# Designing a nanobody against the Chlamydiaceae protein CT_335

How does a binder grip a surface crowded with carboxylates? At this site on CT_335, a nucleoid-associated protein from Chlamydiaceae, aspartates and glutamates line a loop and the adjoining helix, mixed with a few nonpolar and basic residues. Charged groups are well hydrated, so a binder that covers them must compensate for the water it displaces.

Target sequence: MGSGYAKKKKEAKLMERQFMEMEASLEQKRFSGEAGNGLVSVTINGKCDLVDVRIKPDCLDPEDPEVVADLFRAAFKAAKAALDSEMSAMQMGMPF

Starting nanobody: EVQLVESGGGLVQPGGSLRLSCAASGRTDRILLNGWFRQAPGKGRELVASINGRTGRTYYPDSVEGRFTISRDNAKRMVYLQMNSLRAEDTAVYYCAAFVRDSPTDADEYWGQGTQVTVSS

Predicted structure:
């Protein structure tokens, strides 16, 4: 007689709350990457949403827009690597 | 991979001039920008000049505008920084940098070892 309607409903509500708390926690995390010693800086959250982009004028050239585009890609890769590294460490449950 | 070696640093009096040189070797065809950075004791590293070798466009922060000039000689694989009207606050270790096209297997930036510039009476 382990599972009744009320027990399954409680378990579903608990799971929903835990998911919402996890989502909120991920949204609060920040992971930054830079390229060109800070010429471009990208910050993402734990859901990989773009939170901030900083571009210094030093890399802006209207005759060569590929420079800033390439720096952005590199900065994003660095931010994503930081996110992935933290997510991997959390999944492994690394001891202190 | 790109290797950078600076030279030309030294001691100079206020109002004097120095020309720094940066010899580049390796895969220099992938360079997007060259830059000169400096770091004074206890301070962060800051950009003082950059150049896009393909377009010739240069950038200087206000602190050095009109006094410093970056140039590039592609045939000699050299990047230069001409520093005029030097001041005590220009005293720092100066670094040559190359920012390269992103690659899955290589670094996206390379640095020289640094050269000391000292502006003192």
């Amino acid at each position: 007689m382990g599972s009744g309607y009320a027990k399954k409903k409680k378990e579903a509500k608990l799971m929903e709350r835990q998911f919402m708390e996890m989502e909120a926690s991920l949204e609060q995390k920040r992971f930054s990457g830079e390229a060109g010693n800070g010429l471009v800086s990208v910050t993402i959250n734990g859901k990989c949403d773009l939170v901030d982009v900083r571009i210094k004028p030093d890399c802006l050239d209207p005759e060569d827009p590929e420079v800033v585009a390439d720096l952005f890609r590199a900065a994003f890769k660095a931010a994503k690597a930081a996110l992935d590294s933290e997510m991997s460490a959390m999944q492994m449950g690394m001891p202190f | 991979e790109v290797q950078l070696v600076e030279s030309g640093g030294g001691l100079v009096q206020p109002g004097g001039s120095l020309r720094l040189s940066c010899a580049a070797s390796g895969r220099t065809d992938r360079i997007l920008l060259n830059g000169w950075f400096r770091q004074a004791p206890g301070k962060g590293r800051e950009l003082v000049a950059s150049i896009n070798g393909r377009t010739g466009r240069t950038y200087y922060p206000d602190s050095v505008e009109g006094r410093f000039t970056i140039s590039r000689d592609n045939a000699k694989r050299m990047v230069y920084l001409q520093m005029n009207s030097l001041r005590a606050e220009d005293t720092a270790v100066y670094y040559c940098a190359a920012f390269v096209r992103d690659s899955p297997t290589d670094a996206d930036e390379y640095w020289g070892q640094g050269t000391q510039v000292t502006v003192s009476s």

All structures and binding outcomes here are computational predictions, and none has been measured. Each variant is built on the baseline, the best design so far, and compared with it. Numbering runs sequentially along each chain rather than by an antibody scheme, and residues belong to the nanobody unless marked as the target's.

1. The R54A+R101K+P104F variant is expected to bind far more weakly than the baseline. Originally, Arg54 in CDR2 forms a salt bridge with target Asp64, while Arg101 and Pro104 in CDR3 only graze the target. The variant cannot be placed reliably, so its contacts are unknown. Alanine cannot pair with a carboxylate, which is a plausible cost, but the three mutations are not separated.

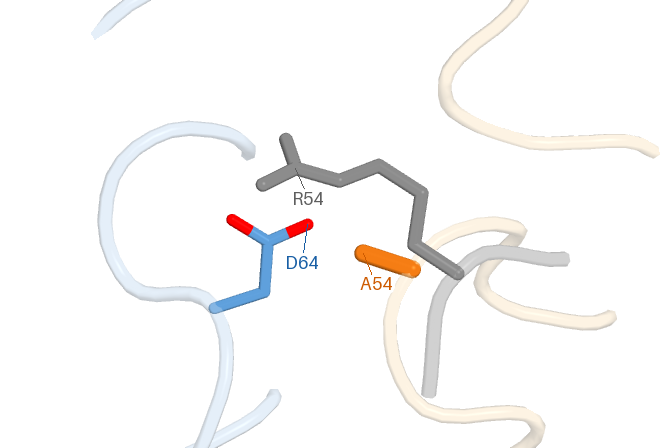
R54A laid onto the baseline pose near target Asp64, with the old side chain gray, the new one orange and the target's residues blue. Throughout, dashed lines are the polar contacts of just the one model drawn; the text follows the consensus of the predictions, so the two can differ.

2. If N52T+R54K+F99D+D102L were made, binding would be expected to suffer. In the baseline, Asn52 hydrogen-bonds to target Asp61 and Asp64, Phe99 rests against target Gly36, and Asp102 pairs with target Lys77. With Arg54 also replaced, four contacting residues change at once. No trustworthy pose emerges to show which matters most.

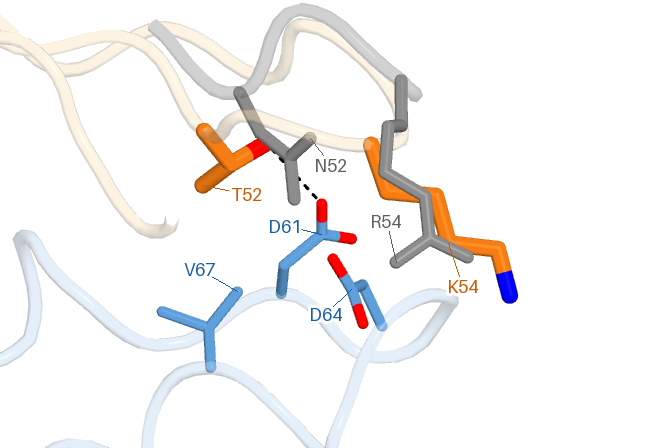
N52T and R54K with target Asp61, Asp64 and Val67.

3. The binder bearing F99D+D108Y+E109D is predicted to underperform the baseline by a wide margin. Asp108 and Glu109 make only glancing contacts, so Phe99 is the one firm contact replaced. Putting a carboxylate where an aromatic ring meets the target could carry a large desolvation cost, though the modelled complex is too uncertain to confirm this.

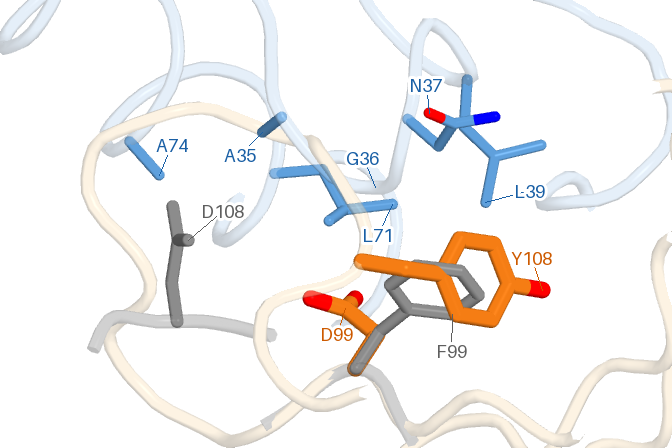
F99D and D108Y laid onto the baseline pose, near target Ala35, Gly36, Leu71 and Ala74.

4. The R54T+Y59L+D102L variant is expected to bind much more weakly than the baseline. It removes the charges that pair with target Asp64 and Lys77, along with the Tyr59 ring that lies against target Asp58. Neither threonine nor leucine can form a salt bridge, which may contribute, but there is no dependable pose to inspect.

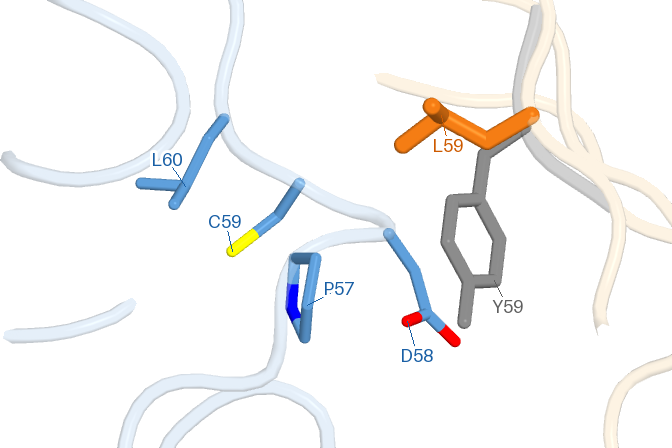
Y59L laid onto the baseline pose, beside target Pro57, Asp58, Cys59 and Leu60.

5. With L32E+S50E+Y59Q, binding is predicted to be severely compromised. Leu32 in CDR1 originally sits against target Val67 and Asp70, while Ser50 and Tyr59 lie by target Asp58. Two new carboxylates facing an acidic surface suggest repulsion. Without a credible pose, however, the loss cannot be assigned to either glutamate or to Gln59.

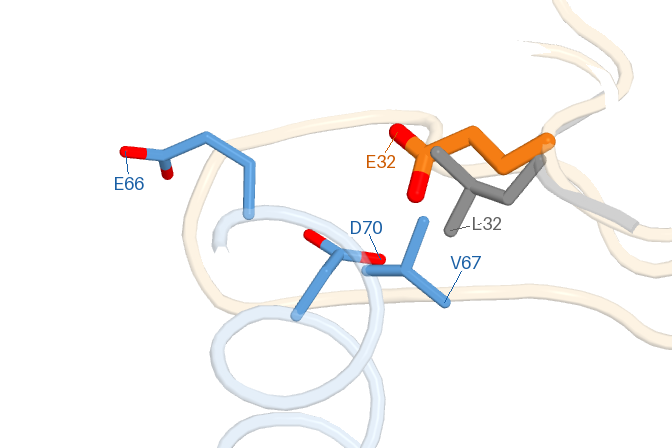
L32E laid onto the baseline pose, near target Glu66, Val67 and Asp70.

6. The binder bearing N52Q+R54Y+F99L+S103K is predicted to underperform the baseline. Glutamine keeps the amide of Asn52 but extends it by one carbon, perhaps too far to bridge target Asp61 and Asp64. Tyrosine lacks the charge of Arg54, and leucine offers less surface than Phe99. These are chemical guesses, since the variant's placement is unresolved.

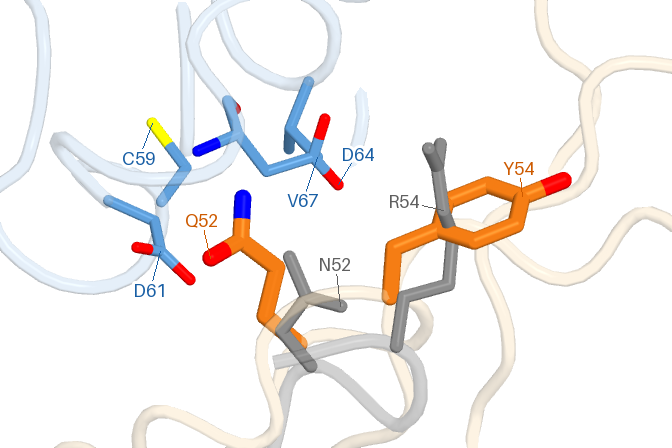
N52Q and R54Y laid onto the baseline pose, near target Cys59, Asp61, Asp64 and Val67.

7. The R54K+D102K+D108E variant is expected to bind on par with the baseline. Lys54 touches target Asp64 without the salt bridge, Lys102 gives up the contacts with target Asp70 and Lys77, and Glu108 has no stable partner. However, Arg30 now pairs with target Asp64, and Asp106 with target Lys77. Other residues thus appear to compensate for both lost bridges. The starting design remains the baseline.

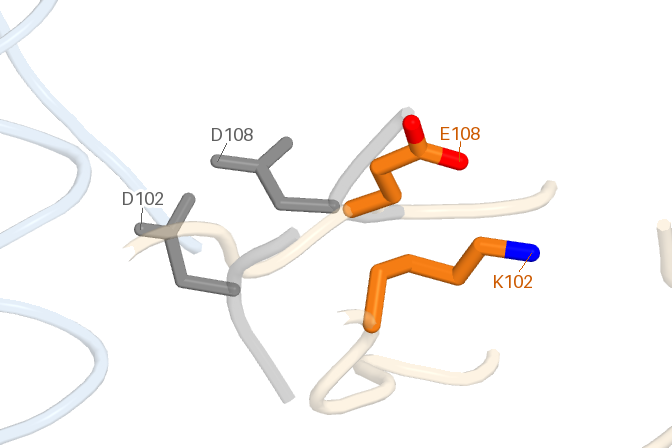
D102K and D108E, with the old binder laid onto the new pose and no target residue close enough to draw.

8. If S50N+Y59N+E109D were made, binding would be expected to improve. Ser50 only brushes target Asp58 and Tyr59 simply leans on it, whereas Asn50 and Asn59 both hydrogen-bond to its backbone, with Asn59 keeping the packing too. Asp109 has no persistent contact here. The two amides are the likely source of the gain, because they can satisfy backbone groups without adding negative charge. This variant becomes the baseline.

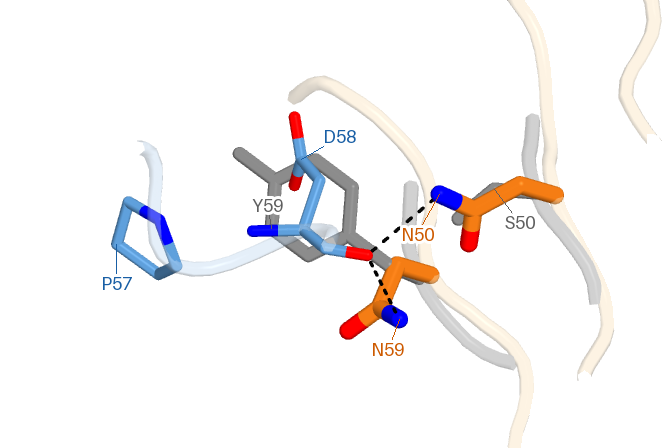
Y59N and S50N with target Pro57 and Asp58.

9. The binder bearing T55H+R57V+R101Y+S103R is predicted to fall far short of the baseline. Thr55 hydrogen-bonds to target Asp61, and Arg57 to the backbone of target Leu60, while the two CDR3 residues hardly engage. A bulky histidine and a short, nonpolar valine may fit this loop poorly, although no reliable pose supports that reading.

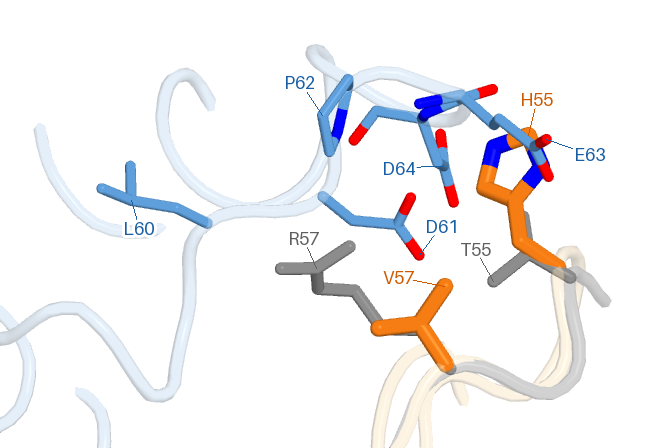
R57V and T55H laid onto the baseline pose, along target Leu60 to Asp64.

10. The R54D+N59R+S103A variant is predicted to bind more weakly than the baseline. Asp54 puts a negative charge beside target Asp64, where arginine supplies a salt bridge. Arg59 bonds to the backbone of target Pro57 and Leu60, and Ala103 has no regular partner. Elsewhere, Arg57 and Arg101 gain salt bridges, while Arg57 and Asp102 each lose a hydrogen bond. Repulsion at position 54 plausibly helps outweigh the gains.

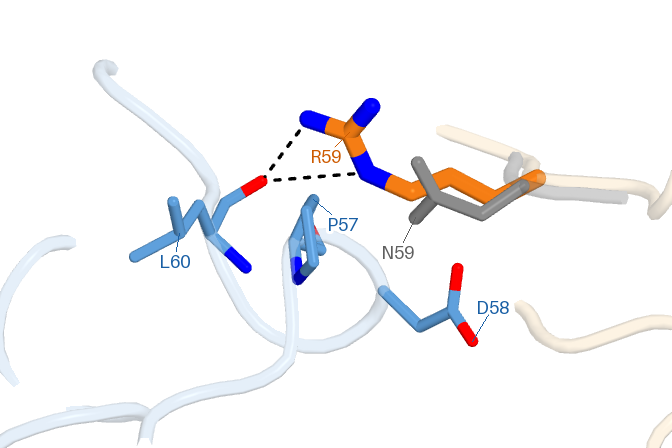
N59R with target Pro57, Asp58 and Leu60.

11. With R54H+T55S+R57Y+V100Q, binding is expected to be compromised. His54 scarcely reaches target Asp64, and Ser55 keeps the hydrogen bond to target Asp61 but loses threonine's packing. Tyr57 lies against target Asp61 and Pro62 without bonding to target Leu60, and Gln100 makes no lasting contact. The pose shifts and Phe99 and Arg101 gain contacts, apparently too little to offset a looser hold on the acidic loop.

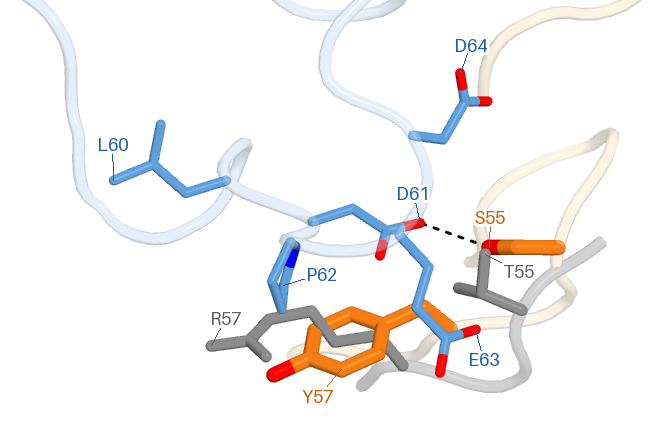
R57Y and T55S along target Leu60 to Asp64.

12. The binder bearing T55L is predicted to underperform the baseline. Leucine still touches target Glu63 but has no hydroxyl for target Asp61. The pose shifts, and the hydrogen bonds from Asn52 to target Asp64 and from Arg57 to target Leu60 disappear, although Arg57 gains salt bridges. This single mutation suggests that a small polar residue at 55 also helps keep its neighbours aligned.

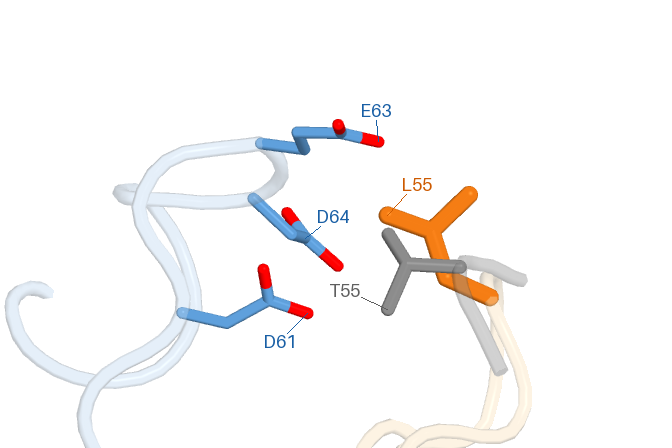
T55L with target Asp61, Glu63 and Asp64.

13. The L32E variant is predicted to bind more strongly than the baseline. Glutamate keeps leucine's contact with target Asp70 but brings like charges together, so the local chemistry does not explain the gain. The benefit may be indirect: Phe99 leaves target Gly36 for target Asp70, Leu71 and Ala74, a more substantial seat for its ring, while Asp102 loses its backbone hydrogen bond. L32E is carried forward. Its presence in variant 5 shows the risk of judging a mutation by its group.

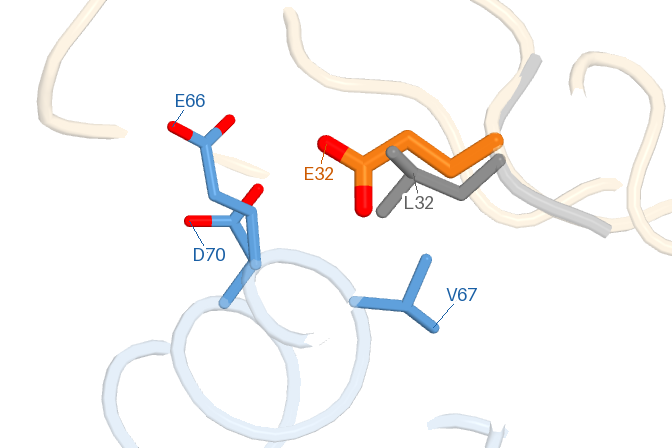
L32E with target Glu66, Val67 and Asp70.

14. If R30G+G53A+A107S+D108E were made, binding would be expected to improve. Positions 30, 53 and 108 have no stable target contact before or after. Ser107 skims target Asp70 as well as the target Ala74 that alanine already brushes, and Asp109 loses some packing against target Gly36. These contacts do not account for the result. All four mutations enter the baseline.

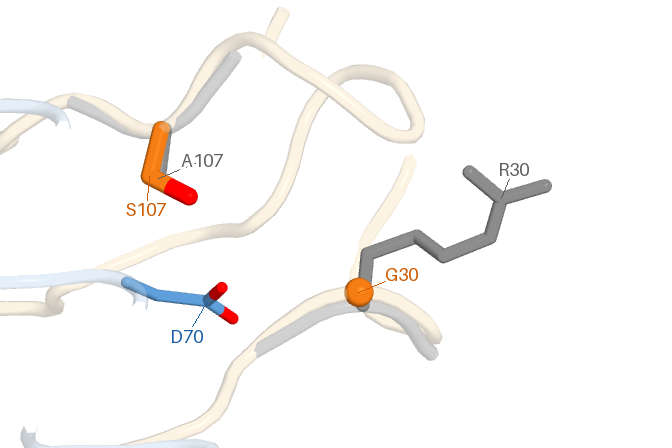
A107S and R30G with target Asp70.

15. The binder bearing T105V is predicted to perform like the baseline. Residue 105 hydrogen-bonds to target Lys77 through its own backbone, and the similarly shaped valine preserves that bond. The threonine hydroxyl therefore seems dispensable here. The baseline keeps Thr105.

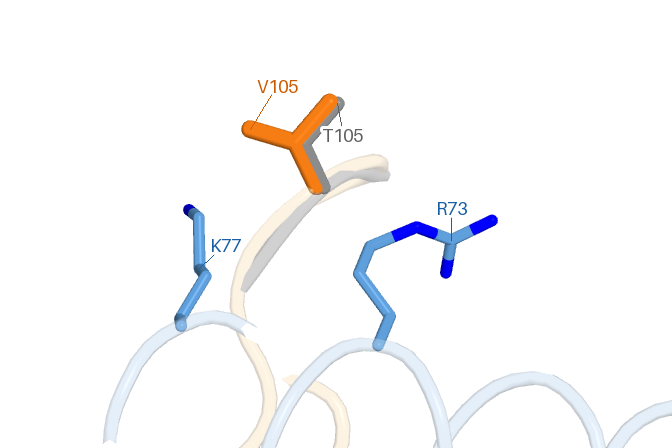
T105V with target Arg73 and Lys77.

16. The N50S+R54K+N59Y variant is expected to bind more weakly than the baseline. Restoring Ser50 and Tyr59 removes both hydrogen bonds to the backbone of target Asp58, and Lys54 again meets target Asp64 without a salt bridge. Leu47 also loses its contact with target Asp58, and Arg57 its bond to target Leu60. This fits the proposed value of the asparagines, though R54K may share responsibility.

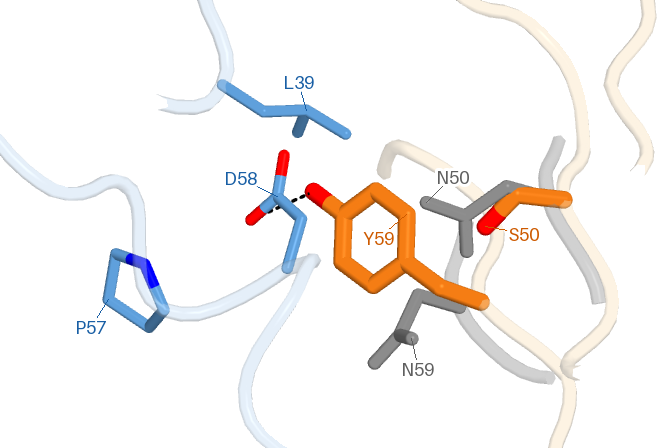
N59Y and N50S with target Leu39, Pro57 and Asp58.

The best design overall is variant 14, which carries R30G+L32E+S50N+G53A+Y59N+A107S+D108E+E109D relative to the start. It is predicted to bind far better than the starting nanobody, with moderate confidence in its modelled interface.

Final sequence: EVQLVESGGGLVQPGGSLRLSCAASGRTDGIELNGWFRQAPGKGRELVANINARTGRTNYPDSVEGRFTISRDNAKRMVYLQMNSLRAEDTAVYYCAAFVRDSPTDSEDYWGQGTQVTVSS

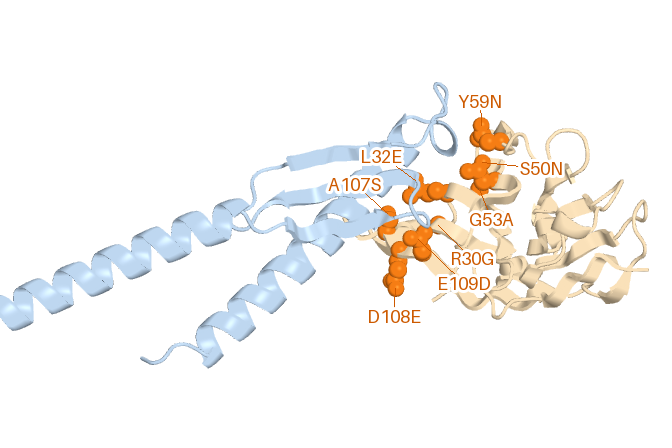
The whole final complex, with the target pale blue, the binder pale orange and side chains that differ from the start as orange spheres.

What does this target want from a binder? The predictions favor closely fitted hydrogen-bond donors in CDR2, along the target stretch from Asp58 to Asp64. Asn50 and Asn59 hold the backbone of target Asp58, Asn52 spans target Asp61 and Asp64, and Thr55 bonds to target Asp61. Arg54 pairs with target Asp64, and Arg57 reaches the backbone of target Leu60. Of these positions, only 55 is tested alone.

On the target helix, the favored design combines nonpolar packing with complementary charges. Leu33 meets target Val67, and Phe99 covers target Leu71 and Ala74. Arg101 pairs with target Glu66 and Asp70, and Asp106 with target Lys77. Nearby, framework Phe37 and Trp111 rest against target Asn37. Glutamate is preferred to leucine at 32 in the background carrying both new asparagines, despite its acidic neighbour on the target.

The predictions argue against leucine at 55 and, less directly, against a negative charge at 54 or 99, replacing Arg57, or giving up the asparagines at 50 and 59. Most variants that alter several established contacts together are predicted to bind more weakly, so the safer course is to preserve this polar network and add hydrogen bonds beside it.